Shaping a Minibinder to an Acidic Bacterial Surface

A cysteine at the end of a helix, the first of two in a row, marks this site on a bacterial DUF5619 domain-containing protein. Nearby lie tyrosines, leucines and many acidic side chains. The effects on binding described here, like the structures, come from computation rather than measurement.

Target sequence: MKIDNRQDVIDSRDIIERIEELEELEELEELEKEEIETLKDVAEQCSDYAADWEYGETLIRDTYFKEYAIELAHDCCEMPENPSWPHHHIDWDAAAEELQMDYLMVNYDGVEYWIR

Starting minibinder, 94 residues: SRNLSPEQKKLQRLILFISVLQARAERRVAERGREGPRVSDAEVERLARELERAKSPREMARIVKRYLDEYPSYESLRRIAQAAKRVARRKMAQ

Predicted structure:
Amino acid sequence: MKIDNRQDVIDSRDIIERIEELEELEELEELEKEEIETLKDVAEQCSDYAADWEYGETLIRDTYFKEYAIELAHDCCEMPENPSWPHHHIDWDAAAEELQMDYLMVNYDGVEYWIR
Amino acid sequence: SRNLSPEQKKLQRLILFISVLQARAERRVAERGREGPRVSDAEVERLARELERAKSPREMARIVKRYLDEYPSYESLRRIAQAAKRVARRKMAQ
Repeated sequence: MKIDNRQDVIDSRDIIERIEELEELEELEELEKEEIETLKDVAEQCSDYAADWEYGETLIRDTYFKEYAIELAHDCCEMPENPSWPHHHIDWDAAAEELQMDYLMVNYDGVEYWIR
Repeated sequence: SRNLSPEQKKLQRLILFISVLQARAERRVAERGREGPRVSDAEVERLARELERAKSPREMARIVKRYLDEYPSYESLRRIAQAAKRVARRKMAQ
């Protein structure tokens, strides 16, 4: 599976596995050298923060984080299935920003991701 | 990148949310400046049974919040969150 910074959601185990695949090659092409350096940089930013990095953590692309927060609220919080007043007035930009206080921002080749 | 059912995706989000709830509970302990009661092994076993019987991730989150509120010590918060994640992961595997 190919990993890149256009994916909305990335599993840490997929990053780990791709790094291992590249390390097993006897010789890396120039793009593969850039890829492994980029993935190792992402892993370095995350591993001291995310205790379950090796077991599976989720990186959420910044542009997707609000949609993630809305789904989380419907699944895990006291949200009606079909929101009406006052729940349809929730400021989701503000809600997502507050939730991000519990996350670490990491940079994947110029694209912001969030991990807990 | 992983083929999860809708129910499995809800449980995955719950696991992440449990970590958030733990972090928020830890901040409340820090703000208060002292730890409160510790959770017992029997109470952790009861938590696990309540979570197994829960009918939805929302009910599971409600149960976890209650235990985190009642046992505001760093060790207990960690133990409660870990036990809850174990149950959620087991449900994902079913």

The binder lays its first helix across the site, with further contacts from its N-terminal loop and its third and fourth helices. Each trial alters the best design so far, called the baseline, and is compared with it.

Trial 1 combines Arg58Lys and Met92Glu. Binder Arg58 hydrogen-bonds to the target backbone at His74, Asp75, Cys77 and Met79, while Met92 has no lasting contact. Predicted affinity is higher, and both substitutions enter the baseline. Lys58 keeps the bonds to Asp75 and Met79, and Glu92 grazes target Arg13. Opposite charges may help there, but neither substitution is isolated.

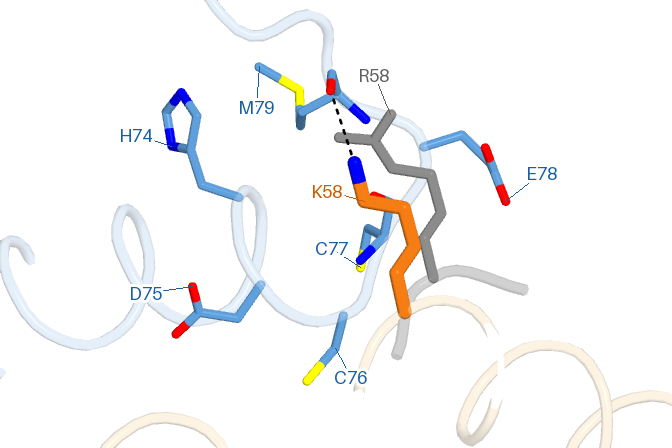
Arg58Lys beside target His74 to Met79, with the old side chain gray, the new one orange and target residues blue. The close-ups each come from a single predicted structure, whose polar contacts are dashed; the discussion ignores those that don't recur across predictions.

Trial 2 makes Arg13Ile and Val20Leu. Binder Arg13 lies against target Tyr68, Glu71 and Leu72 and forms a salt bridge with Asp75; Val20 touches Leu99, Asp102 and Tyr103. The pair greatly underperforms in silico and is dropped. No reliable binding arrangement emerges, so the lost charge and the added bulk are only possible causes.

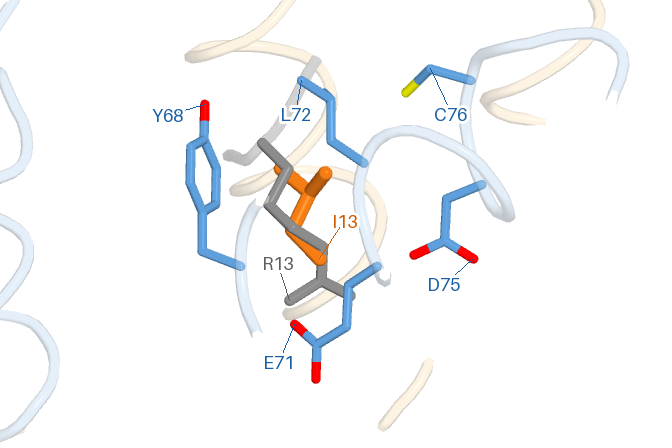
Arg13Ile with target Tyr68, Glu71, Leu72 and Asp75.

Trial 3 pairs Leu16Asp with Phe17Tyr in the first helix. Leu16 rests on target Thr58, Tyr68, Tyr103 and Arg116, and Phe17 on Leu72, Cys76 and Cys77. Predicted affinity is much higher, and both are kept. Tyr17 retains the same partners, whereas Asp16 hydrogen-bonds to Tyr68 and Tyr103, despite the like charge of nearby target Glu57. Tyrosine hydroxyls are good donors to a carboxylate, which plausibly explains the gain, although the substitutions arrive together.

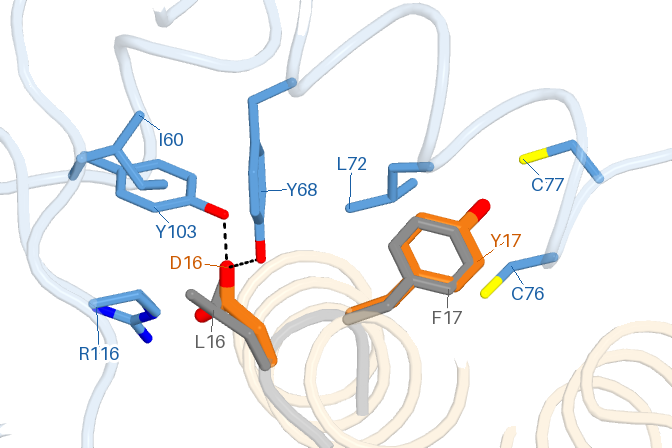
Leu16Asp and Phe17Tyr among target Tyr68, Leu72, Cys76, Cys77 and Tyr103.

In trial 4, Asp16Glu lengthens the side chain bonded to target Tyr68 and Tyr103. This is expected to hurt binding, so Asp16 stays. Glutamate keeps the hydrogen bonds and adds packing against Tyr68. The contacts show no obvious defect, though the longer chain may cost more to hold in place.

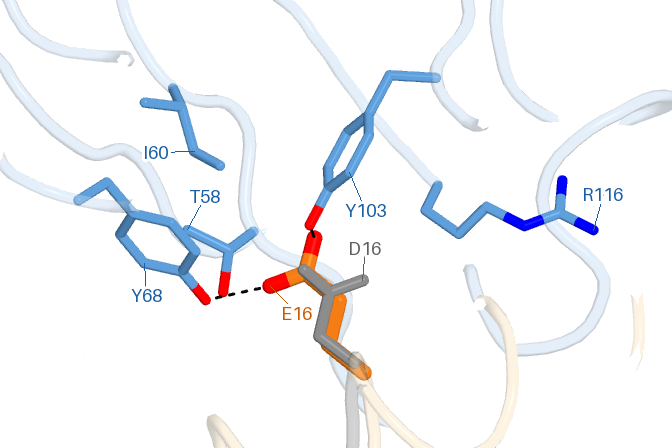
Asp16Glu near target Tyr68 and Tyr103.

Trial 5 tests Gln12Met, replacing a glutamine that hydrogen-bonds to target Asp11. The substitution is computed to be favorable and joins the baseline. Met12 settles against target Gly56. Glycine leaves its backbone accessible, and covering it may be worth more than an exposed hydrogen bond.

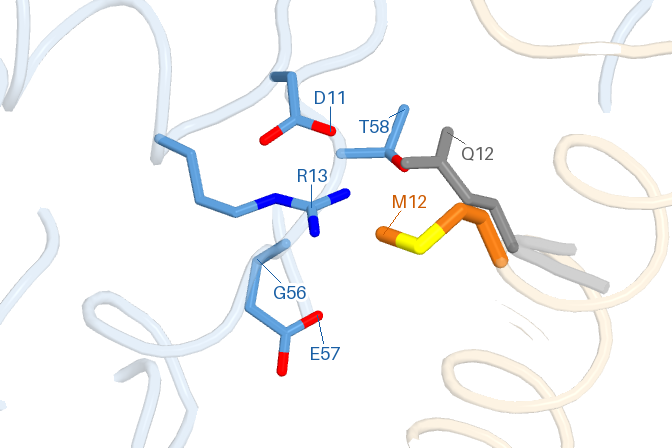
Gln12Met with target Asp11 and Gly56.

Trial 6, Asp16Lys, reverses the charge of the residue that bonds to the target tyrosines and sits near Glu57. Predicted affinity is far lower, and the baseline stands. Lys16 forms a salt bridge with Glu57 but abandons both tyrosines, and binder Met12, Arg89 and Glu92 lose contacts too. Pairing with the neighboring charge appears to be a poor exchange.

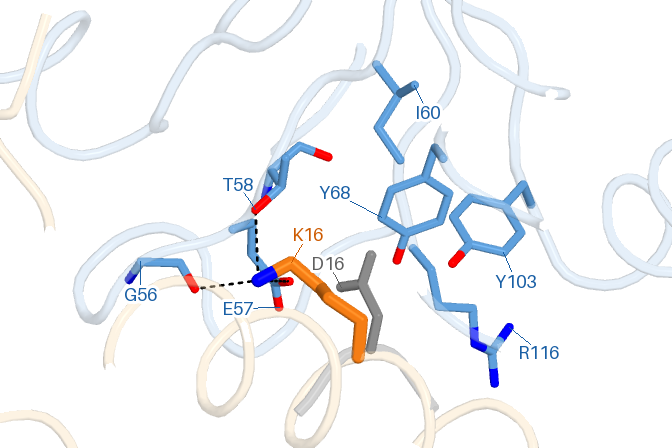
Asp16Lys with target Glu57, Tyr68 and Tyr103.

Trial 7 replaces the same tyrosine-bonded aspartate with a nonpolar residue, Asp16Met. It is predicted to impair binding severely and is set aside. Met16 fits against target Thr58, Ile60, Tyr68 and Tyr103 without the hydrogen bonds, while binder Arg2 and Met12 lose contacts. Taken together, the variants suggest that this position needs a short hydrogen-bond acceptor.

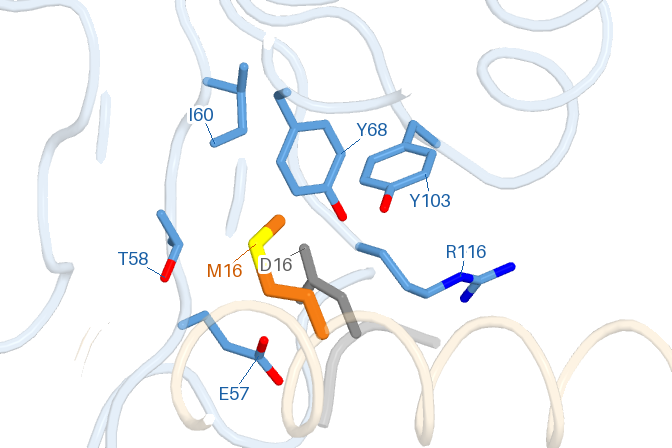
Asp16Met among target Thr58, Ile60, Tyr68 and Tyr103.

Trial 8 introduces Arg13Tyr and Tyr17Ile. In the baseline, binder Arg13 bridges to target Glu71 and Asp75, and Tyr17 covers Leu72, Cys76 and Cys77. The pair is computed to be strongly unfavorable and is discarded. Tyr13 hydrogen-bonds to Glu71 but cannot form salt bridges, Ile17 no longer reaches Cys77, and binder Arg2 loses part of its hold. Either the missing charge or the missing ring could be responsible.

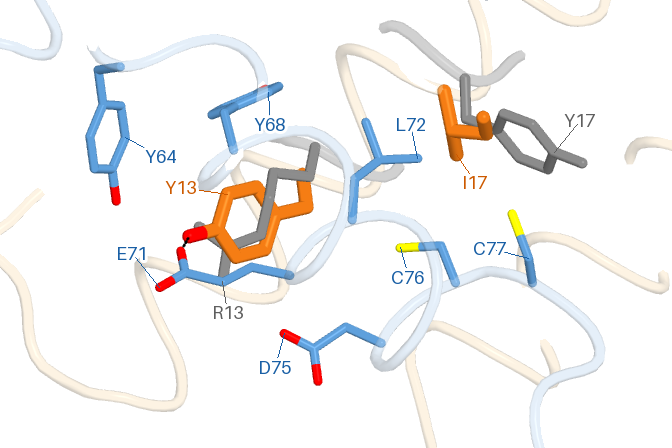
Arg13Tyr and Tyr17Ile with target Glu71, Leu72, Asp75, Cys76 and Cys77.

Trial 9 combines Val20Met and Glu92Arg. Val20 touches target Leu99 and Asp102, and Glu92 now has a salt bridge with target Arg13. This design falls far below the baseline in predicted affinity and goes no further. Met20 keeps valine's partners, but Arg92 faces another positive charge, and binder Arg2 and Met12 lose contacts. Repulsion is a likely contributor, and the larger residue at position 20 may be another.

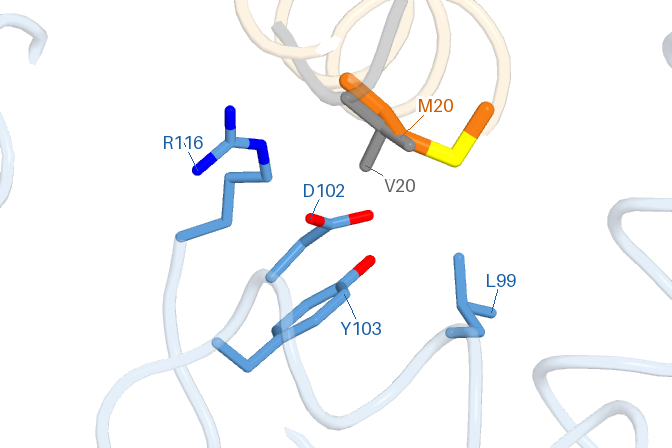
Val20Met near target Leu99 and Asp102.

Trial 10 makes Lys91Arg at a fourth-helix position with no persistent target contact. Predicted affinity is essentially unchanged, and Lys91 stays. The arginine also finds no partner, as might be expected away from the interface. A new backbone hydrogen bond between binder Ser1 and target Lys2 brings no evident benefit.

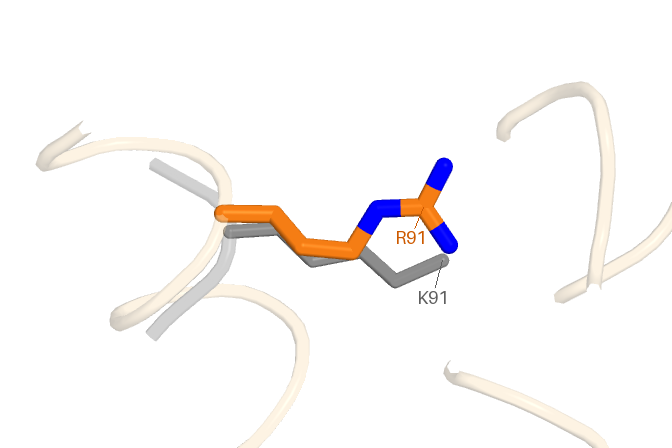
Lys91Arg, with no target residue close enough to be drawn.

Trial 11 joins Arg2Leu to Glu92Arg. Binder Arg2 forms salt bridges with target Asp11, Asp14 and Glu17, while Glu92 pairs with target Arg13. The combination underperforms in silico and is not retained. Leu2 makes no lasting contact, and Arg92 again meets a like charge. Both substitutions remove electrostatic attraction, so either could explain the decline.

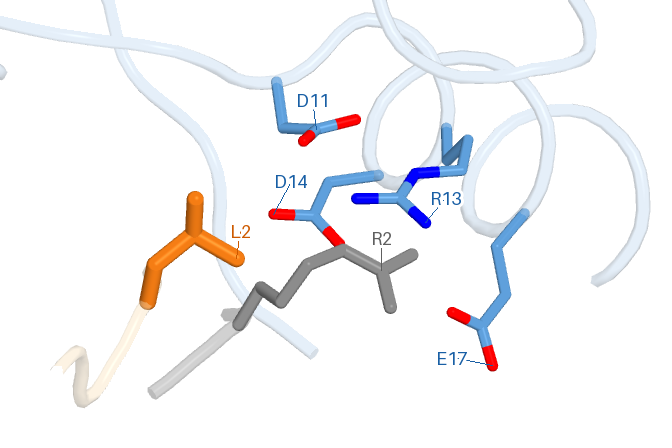
Arg2Leu with target Asp11, Arg13, Asp14 and Glu17.

Trial 12 restores two starting residues through Tyr17Phe and Glu92Met. Tyr17 lies on target Leu72 and the cysteines, and Glu92 bridges to target Arg13. Predicted affinity is lower, so the baseline holds. Phe17 preserves the ring's contacts, while Met92 has no steady partner. The lost salt bridge is the likelier cause, though binder Arg2, Met12 and Ser19 also lose contacts.

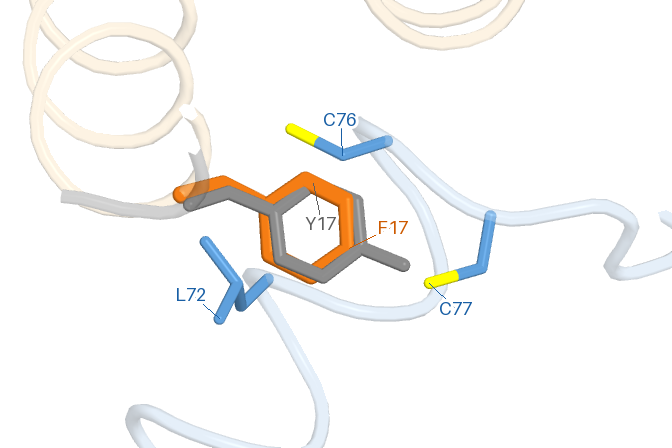
Tyr17Phe against target Leu72, Cys76 and Cys77.

Trial 13 makes Ala23Phe and Arg89Lys. Ala23 only brushes target Asp102 and Arg116. Arg89 bridges to Asp52 and Glu57, rests on Tyr55 and hydrogen-bonds to the Gly56 backbone. The pair is expected to hurt binding greatly and is dropped. Phe23 gains packing on Asp102 and Arg116, but Lys89 merely skims Asp52 and Tyr55, and binder Arg2 loses contacts. Lysine may be unable to match arginine's broad, branched tip, although the bulky phenylalanine could also be at fault.

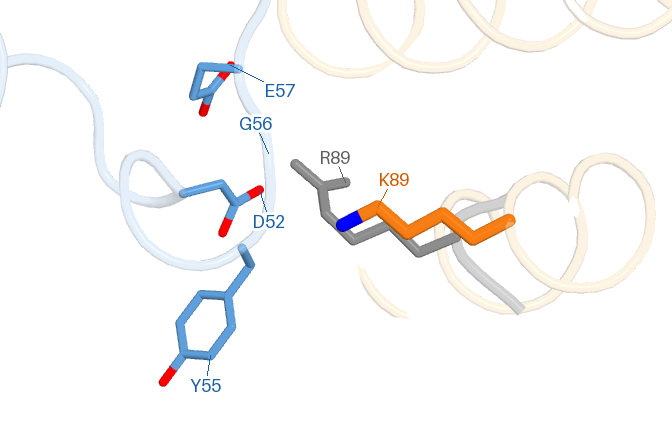
Arg89Lys with target Asp52, Tyr55, Gly56 and Glu57.

Trial 14 combines Tyr17Phe and Lys58Arg. Tyr17 covers target Leu72 and the cysteines, and Lys58 bonds to the backbone at Asp75 and Met79. The design performs about equally in silico, leaving the baseline in place. Phe17 keeps the same partners, and Arg58 adds backbone bonds to His74 and Cys77. Unless their effects cancel, both exchanges are tolerated, which points to Glu92 and Asp16 as the likelier sources of the gains in trials 1 and 3.

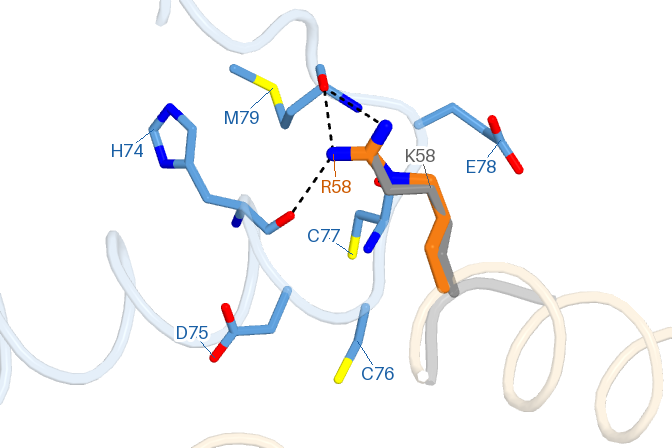
Lys58Arg beside target His74, Asp75, Cys77 and Met79.

Trial 15 introduces Lys85Ile and Arg89Gly. Both original residues form salt bridges with target Asp52, and Arg89 also reaches Tyr55, Gly56 and Glu57. The pair is predicted to impair binding and is not adopted. Ile85 scarcely meets Asp52, and Gly89 has no stable contact. Leaving this acidic loop without its positive partners probably accounts for the loss.

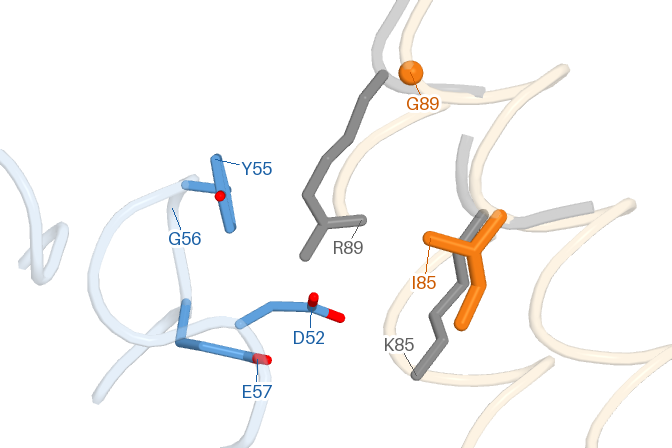
Arg89Gly and Lys85Ile near target Asp52, Tyr55, Gly56 and Glu57.

Trial 16 makes Met12Arg and Ala23Pro. Met12 rests on target Gly56, and Ala23 lightly touches Asp102 and Arg116. The result is computed to be unfavorable, and neither is kept. Arg12 hydrogen-bonds to the Gly56 backbone but approaches the like charge of target Arg13, while Pro23 lies against Arg116. Repulsion, or proline's tendency to distort a helix, could outweigh these contacts.

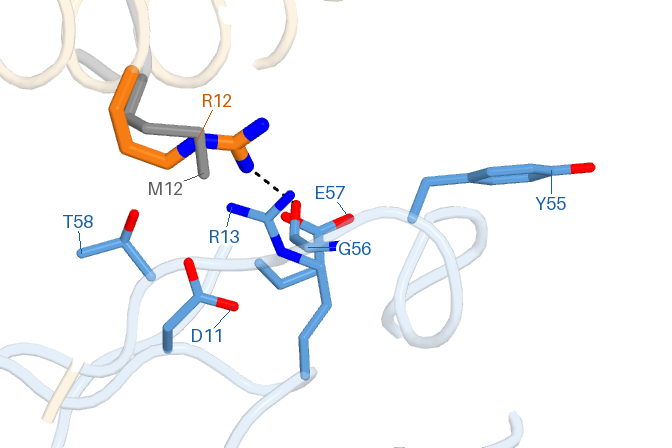
Met12Arg with target Arg13 and Gly56.

Trial 17 pairs Ser19Asp with Ala61Asn. Ser19 touches target Arg116 and shares a backbone hydrogen bond with it, and Ala61 sits against Cys76. The baseline outperforms this variant in silico and is retained. Asp19 still meets Arg116 but brings negative charge near target Asp52 and Glu57. Asn61 bonds to the Cys76 backbone, while binder Tyr17 loses Cys76 and Lys58 loses its backbone bond to Asp75. Repulsion and crowding are both plausible.

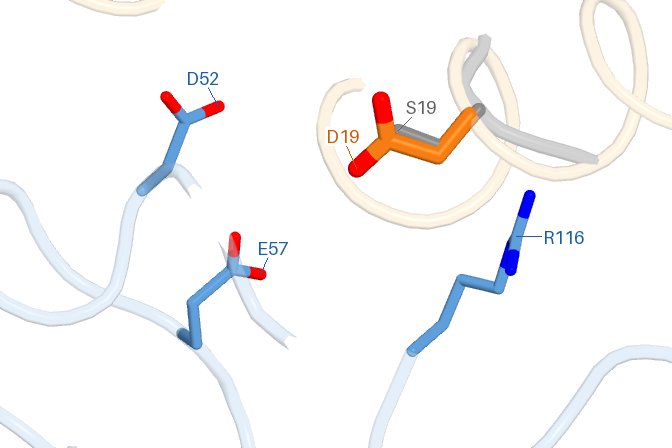
Ser19Asp with target Asp52, Glu57 and Arg116.

The best design is the one from trial 5, carrying Gln12Met, Leu16Asp, Phe17Tyr, Arg58Lys and Met92Glu. Its interface is confidently modelled, and its predicted affinity is far higher than that of the starting design.

Final sequence: SRNLSPEQKKLMRLIDYISVLQARAERRVAERGREGPRVSDAEVERLARELERAKSPKEMARIVKRYLDEYPSYESLRRIAQAAKRVARRKEAQ

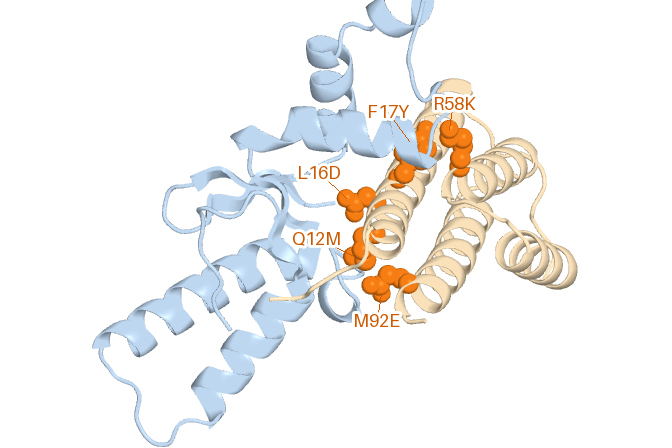
The final complex, with the target pale blue, the binder pale orange and side chains that differ from the start as orange spheres.

The predictions favor a binder whose first helix offers a short carboxylate at position 16 to target Tyr68 and Tyr103, and methionine at position 12 to Gly56. These are the preferences isolated by single substitutions. Combined substitutions suggest an aromatic ring at binder position 17 over Leu72 and the cysteines, valine at 20 against Leu99, and small residues at 19, 23 and 61.

Around this center, the predictions favor complementary charges: binder Arg2 for target Asp11, Asp14 and Glu17; binder Arg13 for Glu71 and Asp75; binder Lys85 and Arg89 for the Asp52 loop; and binder Glu92 for target Arg13. Lysine or arginine appears to serve at binder position 58. Binder Arg24 and Arg27 pair with target Asp102, and Arg62 with Glu78, though none is varied here. The models argue against longer or nonpolar side chains at position 16 and, less directly, against positive charge facing target Arg13, acid at position 19 and proline within the first helix.